# Fitting a minibinder to the thioredoxin-like protein Clot

The binder covers a patch of helices and neighbouring loops on Clot, a thioredoxin-like protein from Setaria. Prolines, valines and leucines share this surface with polar and charged side chains.

Target sequence: MTVLKVDATLADFSAHFDRLIASPAAASDGKLKLLLFLADREPGSSLTWCPDCNVAEPVIYERLEALQGRDAVLLRAYVGDKPTWRDPAHPWREDPKFGIKGVPTLIRWENGGAAARLGDEEAHLKDKVDALLGVGGN

Starting binder, 65 residues: QSREELLEYIARHWLRKFRRKRRREGLSEAEVFAEMDRIAENAPDPERFRELFRQFWREGGDDDQ

All structures and binding outcomes here come from computer prediction, and none is measured. Each mutant is compared with its parent, the best design up to that point. Residues belong to the binder unless marked as the target's.

## 1. N42E

N42, in helix 2, rests against target L125 and hydrogen-bonds to the backbone of target K126. Is predicted binding stronger or weaker with N42E?

Prediction: Much weaker. The mutant has no reliable placement on the target. Glutamate is longer than asparagine and lacks its amide, so it probably cannot keep the backbone hydrogen bond.

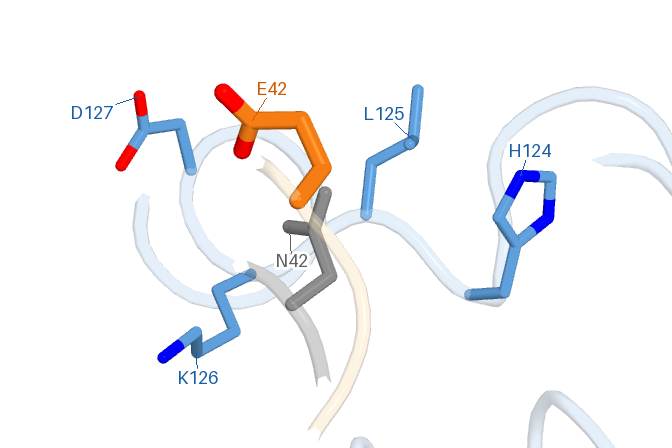
N42E with target H124, L125, K126 and D127, showing the old side chain in gray, the new in orange and target residues in blue. In every panel, a dashed line is a polar contact in that particular model; the description keeps to bonds found in a majority of the models.

## 2. I10L and P44Y

I10, in helix 1, sits against target V55, while loop residue P44 grazes target P58 and E62. True or false: the I10L/P44Y mutant and the parent are expected to bind about equally?

Prediction: False; the mutant binds far worse. Its position is uncertain, and either the reshaped side chain at 10 or the bulky ring at 44 could be responsible.

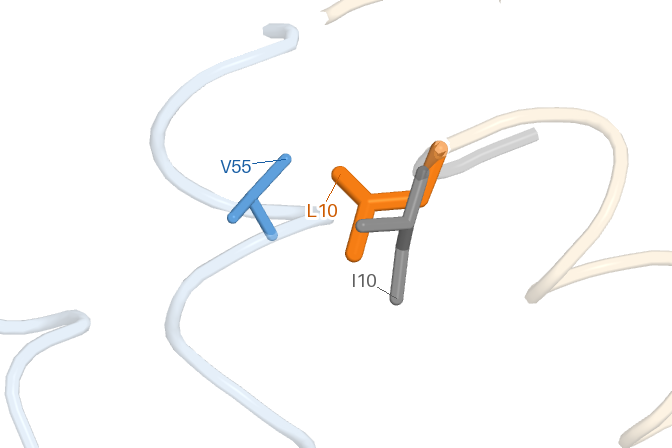
I10L, overlaid on the parent's pose, with target V55.

## 3. Y9E and N42H

Y9, in helix 1, touches target L47 and hydrogen-bonds to target N54; N42 meets target L125 and K126. Are Y9E and N42H likely to reinforce the interaction?

Prediction: No, they likely undermine it severely. No dependable binding arrangement emerges, perhaps because two hydrogen-bonding side chains are replaced at once.

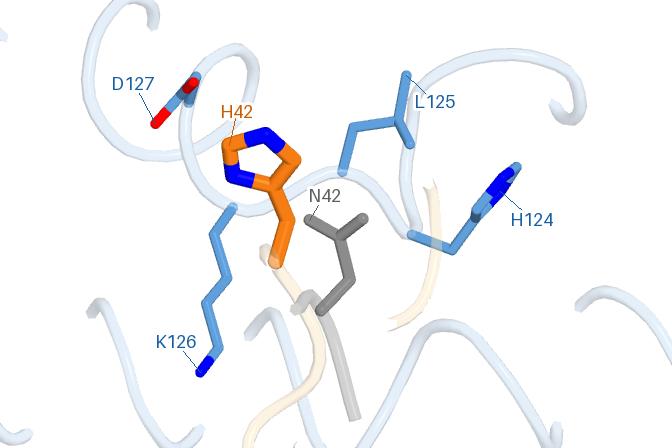
N42H, overlaid on the parent's pose, with target H124 through D127.

## 4. Y9L and P44N

Y9 lies against target L47 and N54, and P44 brushes target P58 and E62. Which word fits modelled binding after Y9L and P44N: stronger or weaker?

Prediction: Weaker, by a wide margin, with no convincing docking position. Leucine is hydrophobic but lacks tyrosine's ring and hydroxyl, which may matter here. Removing proline could also loosen the loop.

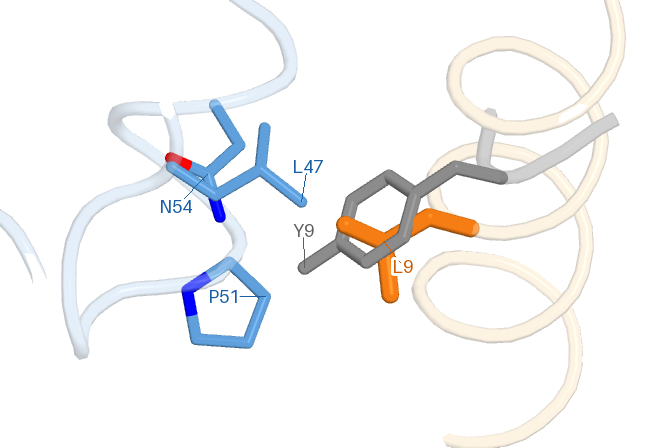
Y9L with target L47, P51 and N54.

## 5. I10K and N42H

I10 covers target V55, and N42 bonds to the target's K126 backbone. Is it true that I10K with N42H leaves predicted binding about the same?

Prediction: No; the mutant binds far worse and cannot be placed reliably. A charge against valine is plausibly costly, although the histidine may contribute too.

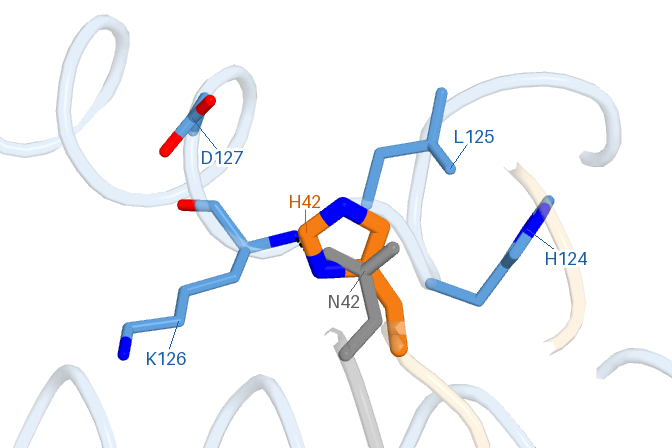
N42H with target H124 through D127.

## 6. L6Q and A43Y

L6, in helix 1, contacts target P58, and loop residue A43 only just reaches target K126. Are L6Q and A43Y likely to strengthen the interaction?

Prediction: Yes, they likely do, and this mutant becomes the parent. Q6 still meets target P58. Y43 lies against target V59 and hydrogen-bonds to the target's V55 backbone. Elsewhere, Y9 gains contact with target V55, and N42 with target K126. Tyrosine may fill space that alanine leaves empty, but neither mutation is tested alone.

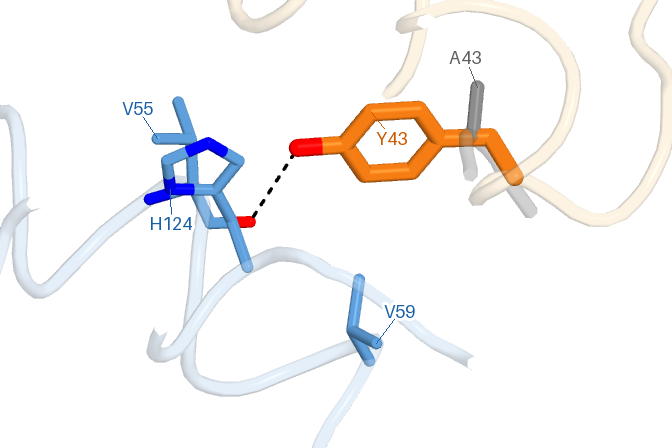
A43Y with target V55, V59 and H124.

## 7. H13Y

H13, in helix 1, rests on target P51 and V55. Does H13Y make computed binding stronger or weaker?

Prediction: Stronger, and H13Y is carried forward. Y13 keeps both contacts and adds a hydrogen bond to target D52, while K17 loses its salt bridge to that aspartate. Tyrosine seems to suit this spot because its ring covers nonpolar surface while its hydroxyl reaches the acid.

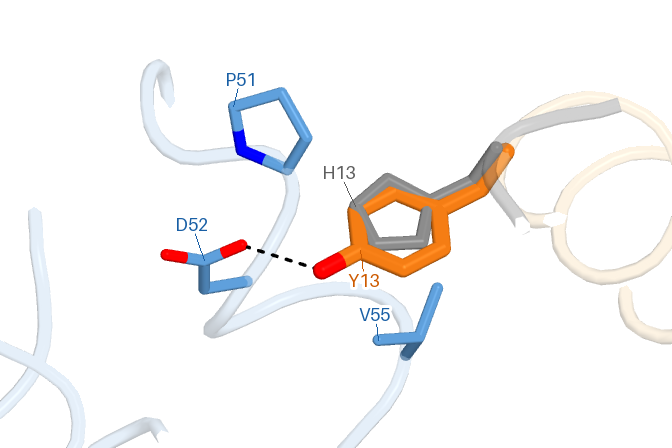
H13Y with target P51, D52 and V55.

## 8. P44K

In the current parent, P44 leans on target E62. True or false: the P44K mutant is expected to bind about as well as the parent?

Prediction: False; it binds better and becomes the parent. K44 also leans on target E62, so the contacts do not explain the gain. Opposite charges may help, although no salt bridge is modelled.

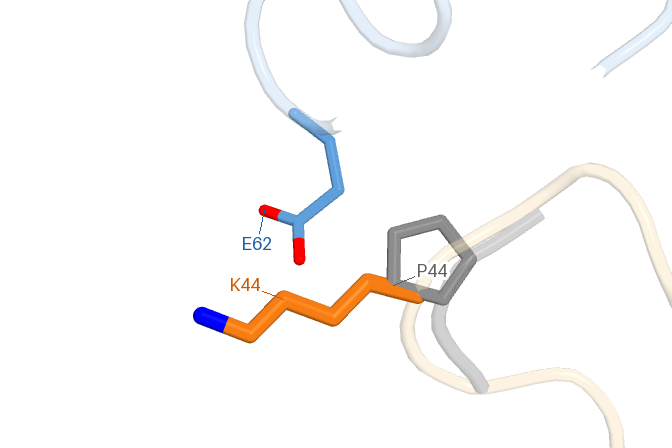
P44K with target E62.

## 9. N42D and K44Q

N42 contacts target L125 and K126, bonding to the latter's backbone, and K44 touches target E62. Are N42D and K44Q likely to reinforce binding?

Prediction: No, they likely weaken it greatly. D42 still touches target K126 but loses the hydrogen bond and the contact with target L125, while Q44 stays against target E62. The missing amide at 42 is a plausible cause, as is the lost positive charge at 44.

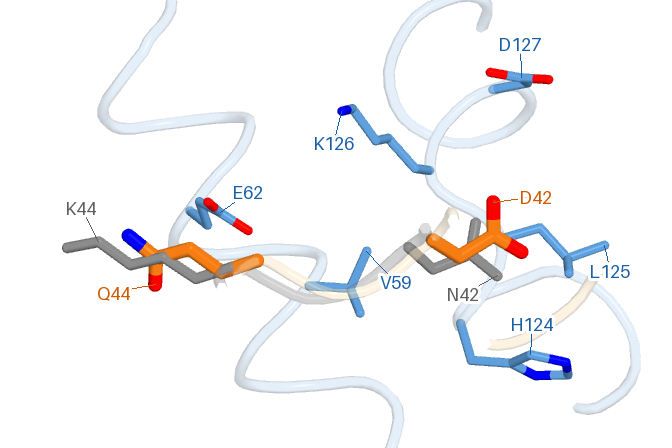
N42D and K44Q with target V59, E62 and H124 through D127.

## 10. Y9W

Y9 spans target L47, N54 and V55, hydrogen-bonding to the asparagine. Stronger or weaker: which describes predicted binding with Y9W?

Prediction: Far weaker. W9 touches the same residues plus target P51, but the hydrogen bond disappears, and Y13 no longer sits snugly against target D52. A larger ring apparently cannot make up for tyrosine's fit and hydroxyl.

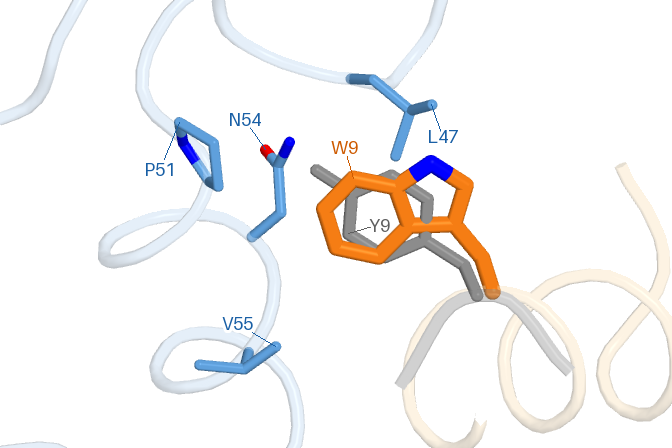
Y9W with target L47, P51, N54 and V55.

## 11. I10L and Y43R

I10 now contacts target V55 and P58; Y43 covers target V59 and bonds to the target's V55 backbone. True or false: I10L with Y43R leaves modelled binding roughly unchanged?

Prediction: False; binding is much worse, with no trustworthy pose. Both mutants containing I10L fare badly, suggesting that isoleucine's shape matters, but each carries a second mutation. Here arginine may be a poor substitute for the ring.

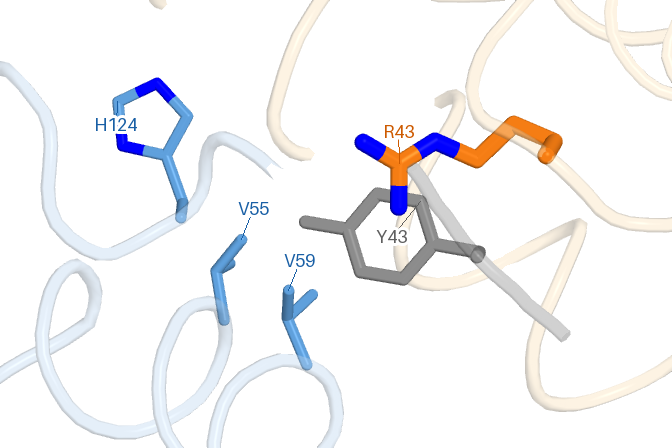
Y43R with target V55, V59 and H124.

## 12. Y13V and K17L

Y13 engages target P51, D52 and V55, while K17, a helical turn away, skims target D52. Are Y13V and K17L likely to bolster the interaction?

Prediction: No, they likely undermine it badly. The binder adopts a different pose, with V13 against target P58 and E62, and L17 against target P58. The shift suggests that the replaced pair helps to position helix 1.

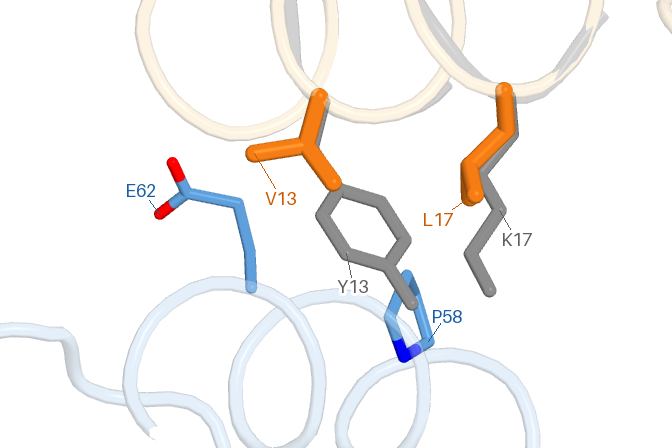
Y13V and K17L with target P58 and E62, the parent overlaid on the new pose.

## 13. Q6H and N42D

Q6 touches target P58, and N42 engages target L125 and K126. Is binding expected to be stronger or weaker with Q6H and N42D?

Prediction: Much weaker, and the binder's placement is unresolved. Every mutant lacking N42 does poorly, which points to its amide, though an effect of H6 cannot be excluded.

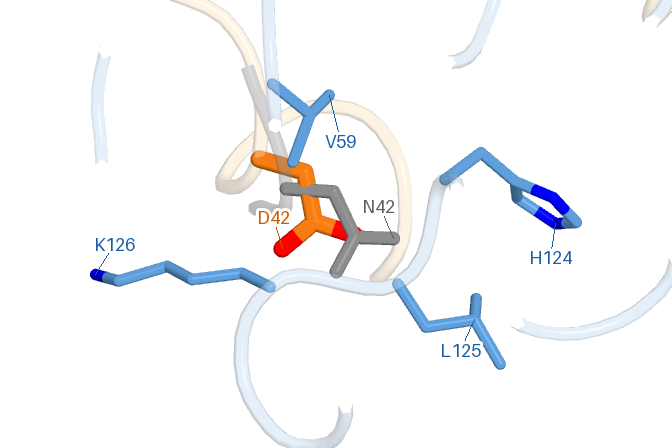
N42D with target V59, H124, L125 and K126.

## 14. I10Q and Y13N

I10 sits on target V55 and P58, and Y13 on target P51, D52 and V55. Is it true that the I10Q/Y13N mutant about matches the parent in predicted binding?

Prediction: No; it binds far worse, without a reliable pose. Two polar amides probably cover the target's valine and prolines poorly, but their separate effects are unknown.

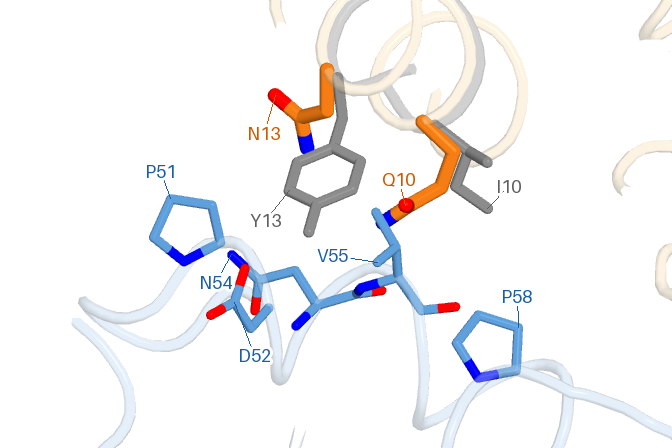
I10Q and Y13N, overlaid on the parent's pose, with target P51, D52, N54, V55 and P58.

## 15. Y9K

Y9 lies across target L47 and V55 and hydrogen-bonds to target N54. Is Y9K likely to reinforce the interaction?

Prediction: No, it likely weakens it sharply. K9 reaches only target L47. Q6 also loses its packing against target P58, and Y13 against target D52, suggesting that a flexible lysine cannot seat the helix as tyrosine does.

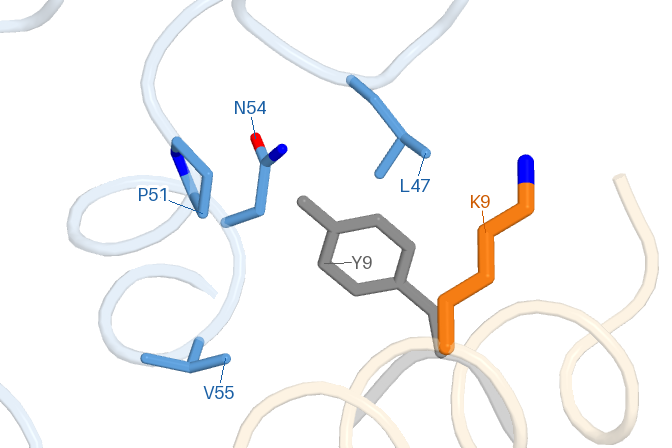
Y9K with target L47, P51, N54 and V55.

## 16. Q6M and Y13K

Q6 rests on target P58, while Y13 covers target P51 and V55 and bonds to target D52. Do Q6M and Y13K give stronger or weaker computed binding?

Prediction: Far weaker, with no well-defined placement. Lysine could in principle pair with target D52, but probably cannot replace the ring's packing. The methionine's share is unknown.

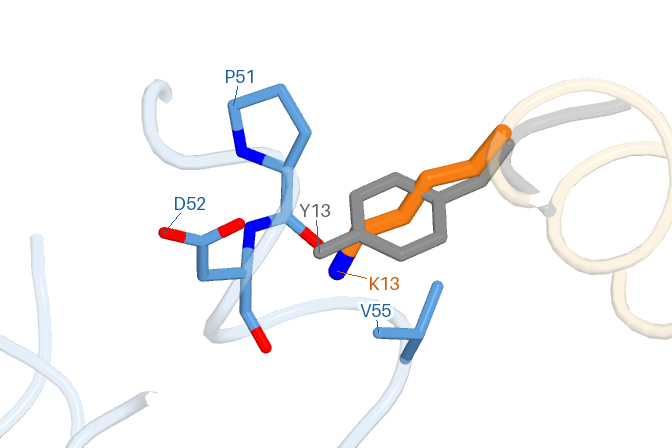
Y13K, overlaid on the parent's pose, with target P51, D52 and V55.

## 17. Y13I

Y13 touches target P51, D52 and V55 and hydrogen-bonds to the aspartate. True or false: the Y13I mutant and the parent are predicted to bind about equally?

Prediction: False; the mutant binds much worse. I13 keeps target P51 and V55 but loses target D52. Q6 also parts from target P58, and Y9 from target V55. K17 regains its salt bridge to target D52 and W14 picks up target V55, yet these apparently do not compensate. Hydrophobic contact alone seems insufficient at position 13.

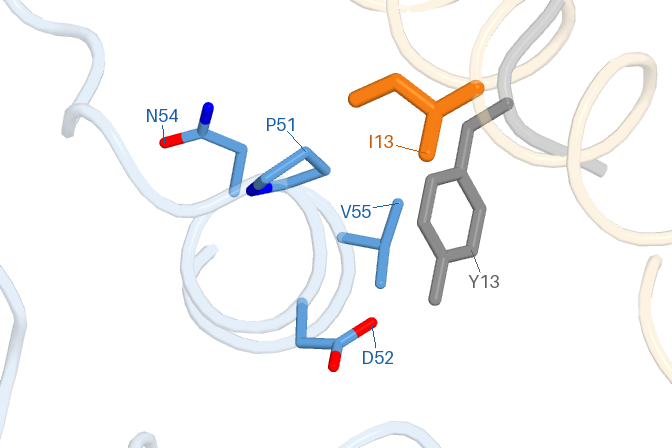
Y13I with target P51, D52, N54 and V55.

## What does this target want from a binder?

The best design is mutant 8, carrying L6Q, H13Y, A43Y and P44K. It is predicted to bind far better than the starting binder, and its interface is modelled with confidence.

Final sequence: QSREEQLEYIARYWLRKFRRKRRREGLSEAEVFAEMDRIAENYKDPERFRELFRQFWREGGDDDQ

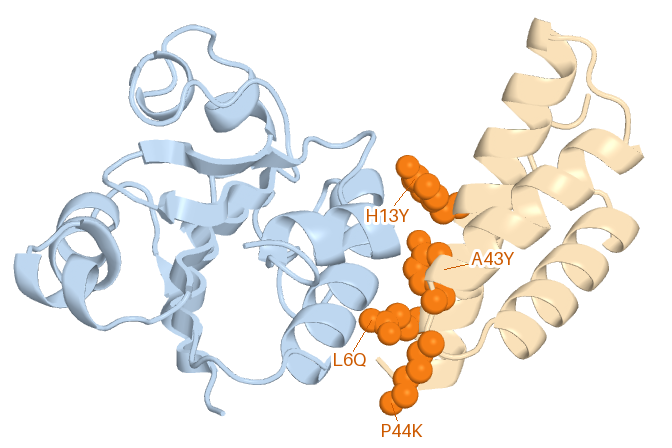
The final complex, with the target pale blue, the binder pale orange and the L6Q, H13Y, A43Y and P44K side chains as orange spheres.

The predictions favor surrounding target V55 with side chains that combine nonpolar packing and hydrogen bonding. Tyrosines do this at positions 9, 13 and 43, bonding respectively to target N54, target D52 and the target's V55 backbone. Isoleucine at 10 covers target V55 and P58, while asparagine at 42 holds the target's K126 backbone. Lysine is preferred to proline at 44, beside target E62, and glutamine is accommodated at 6. Single mutations support the choices at 9, 13, 42 and 44, whereas those at 6, 10 and 43 rest on paired changes.

The predictions argue against an acid at 42 and, less directly, against replacing I10. They also disfavor trading Y9 or Y13 for aliphatic or charged side chains, or enlarging Y9 to tryptophan at the cost of its hydrogen bond.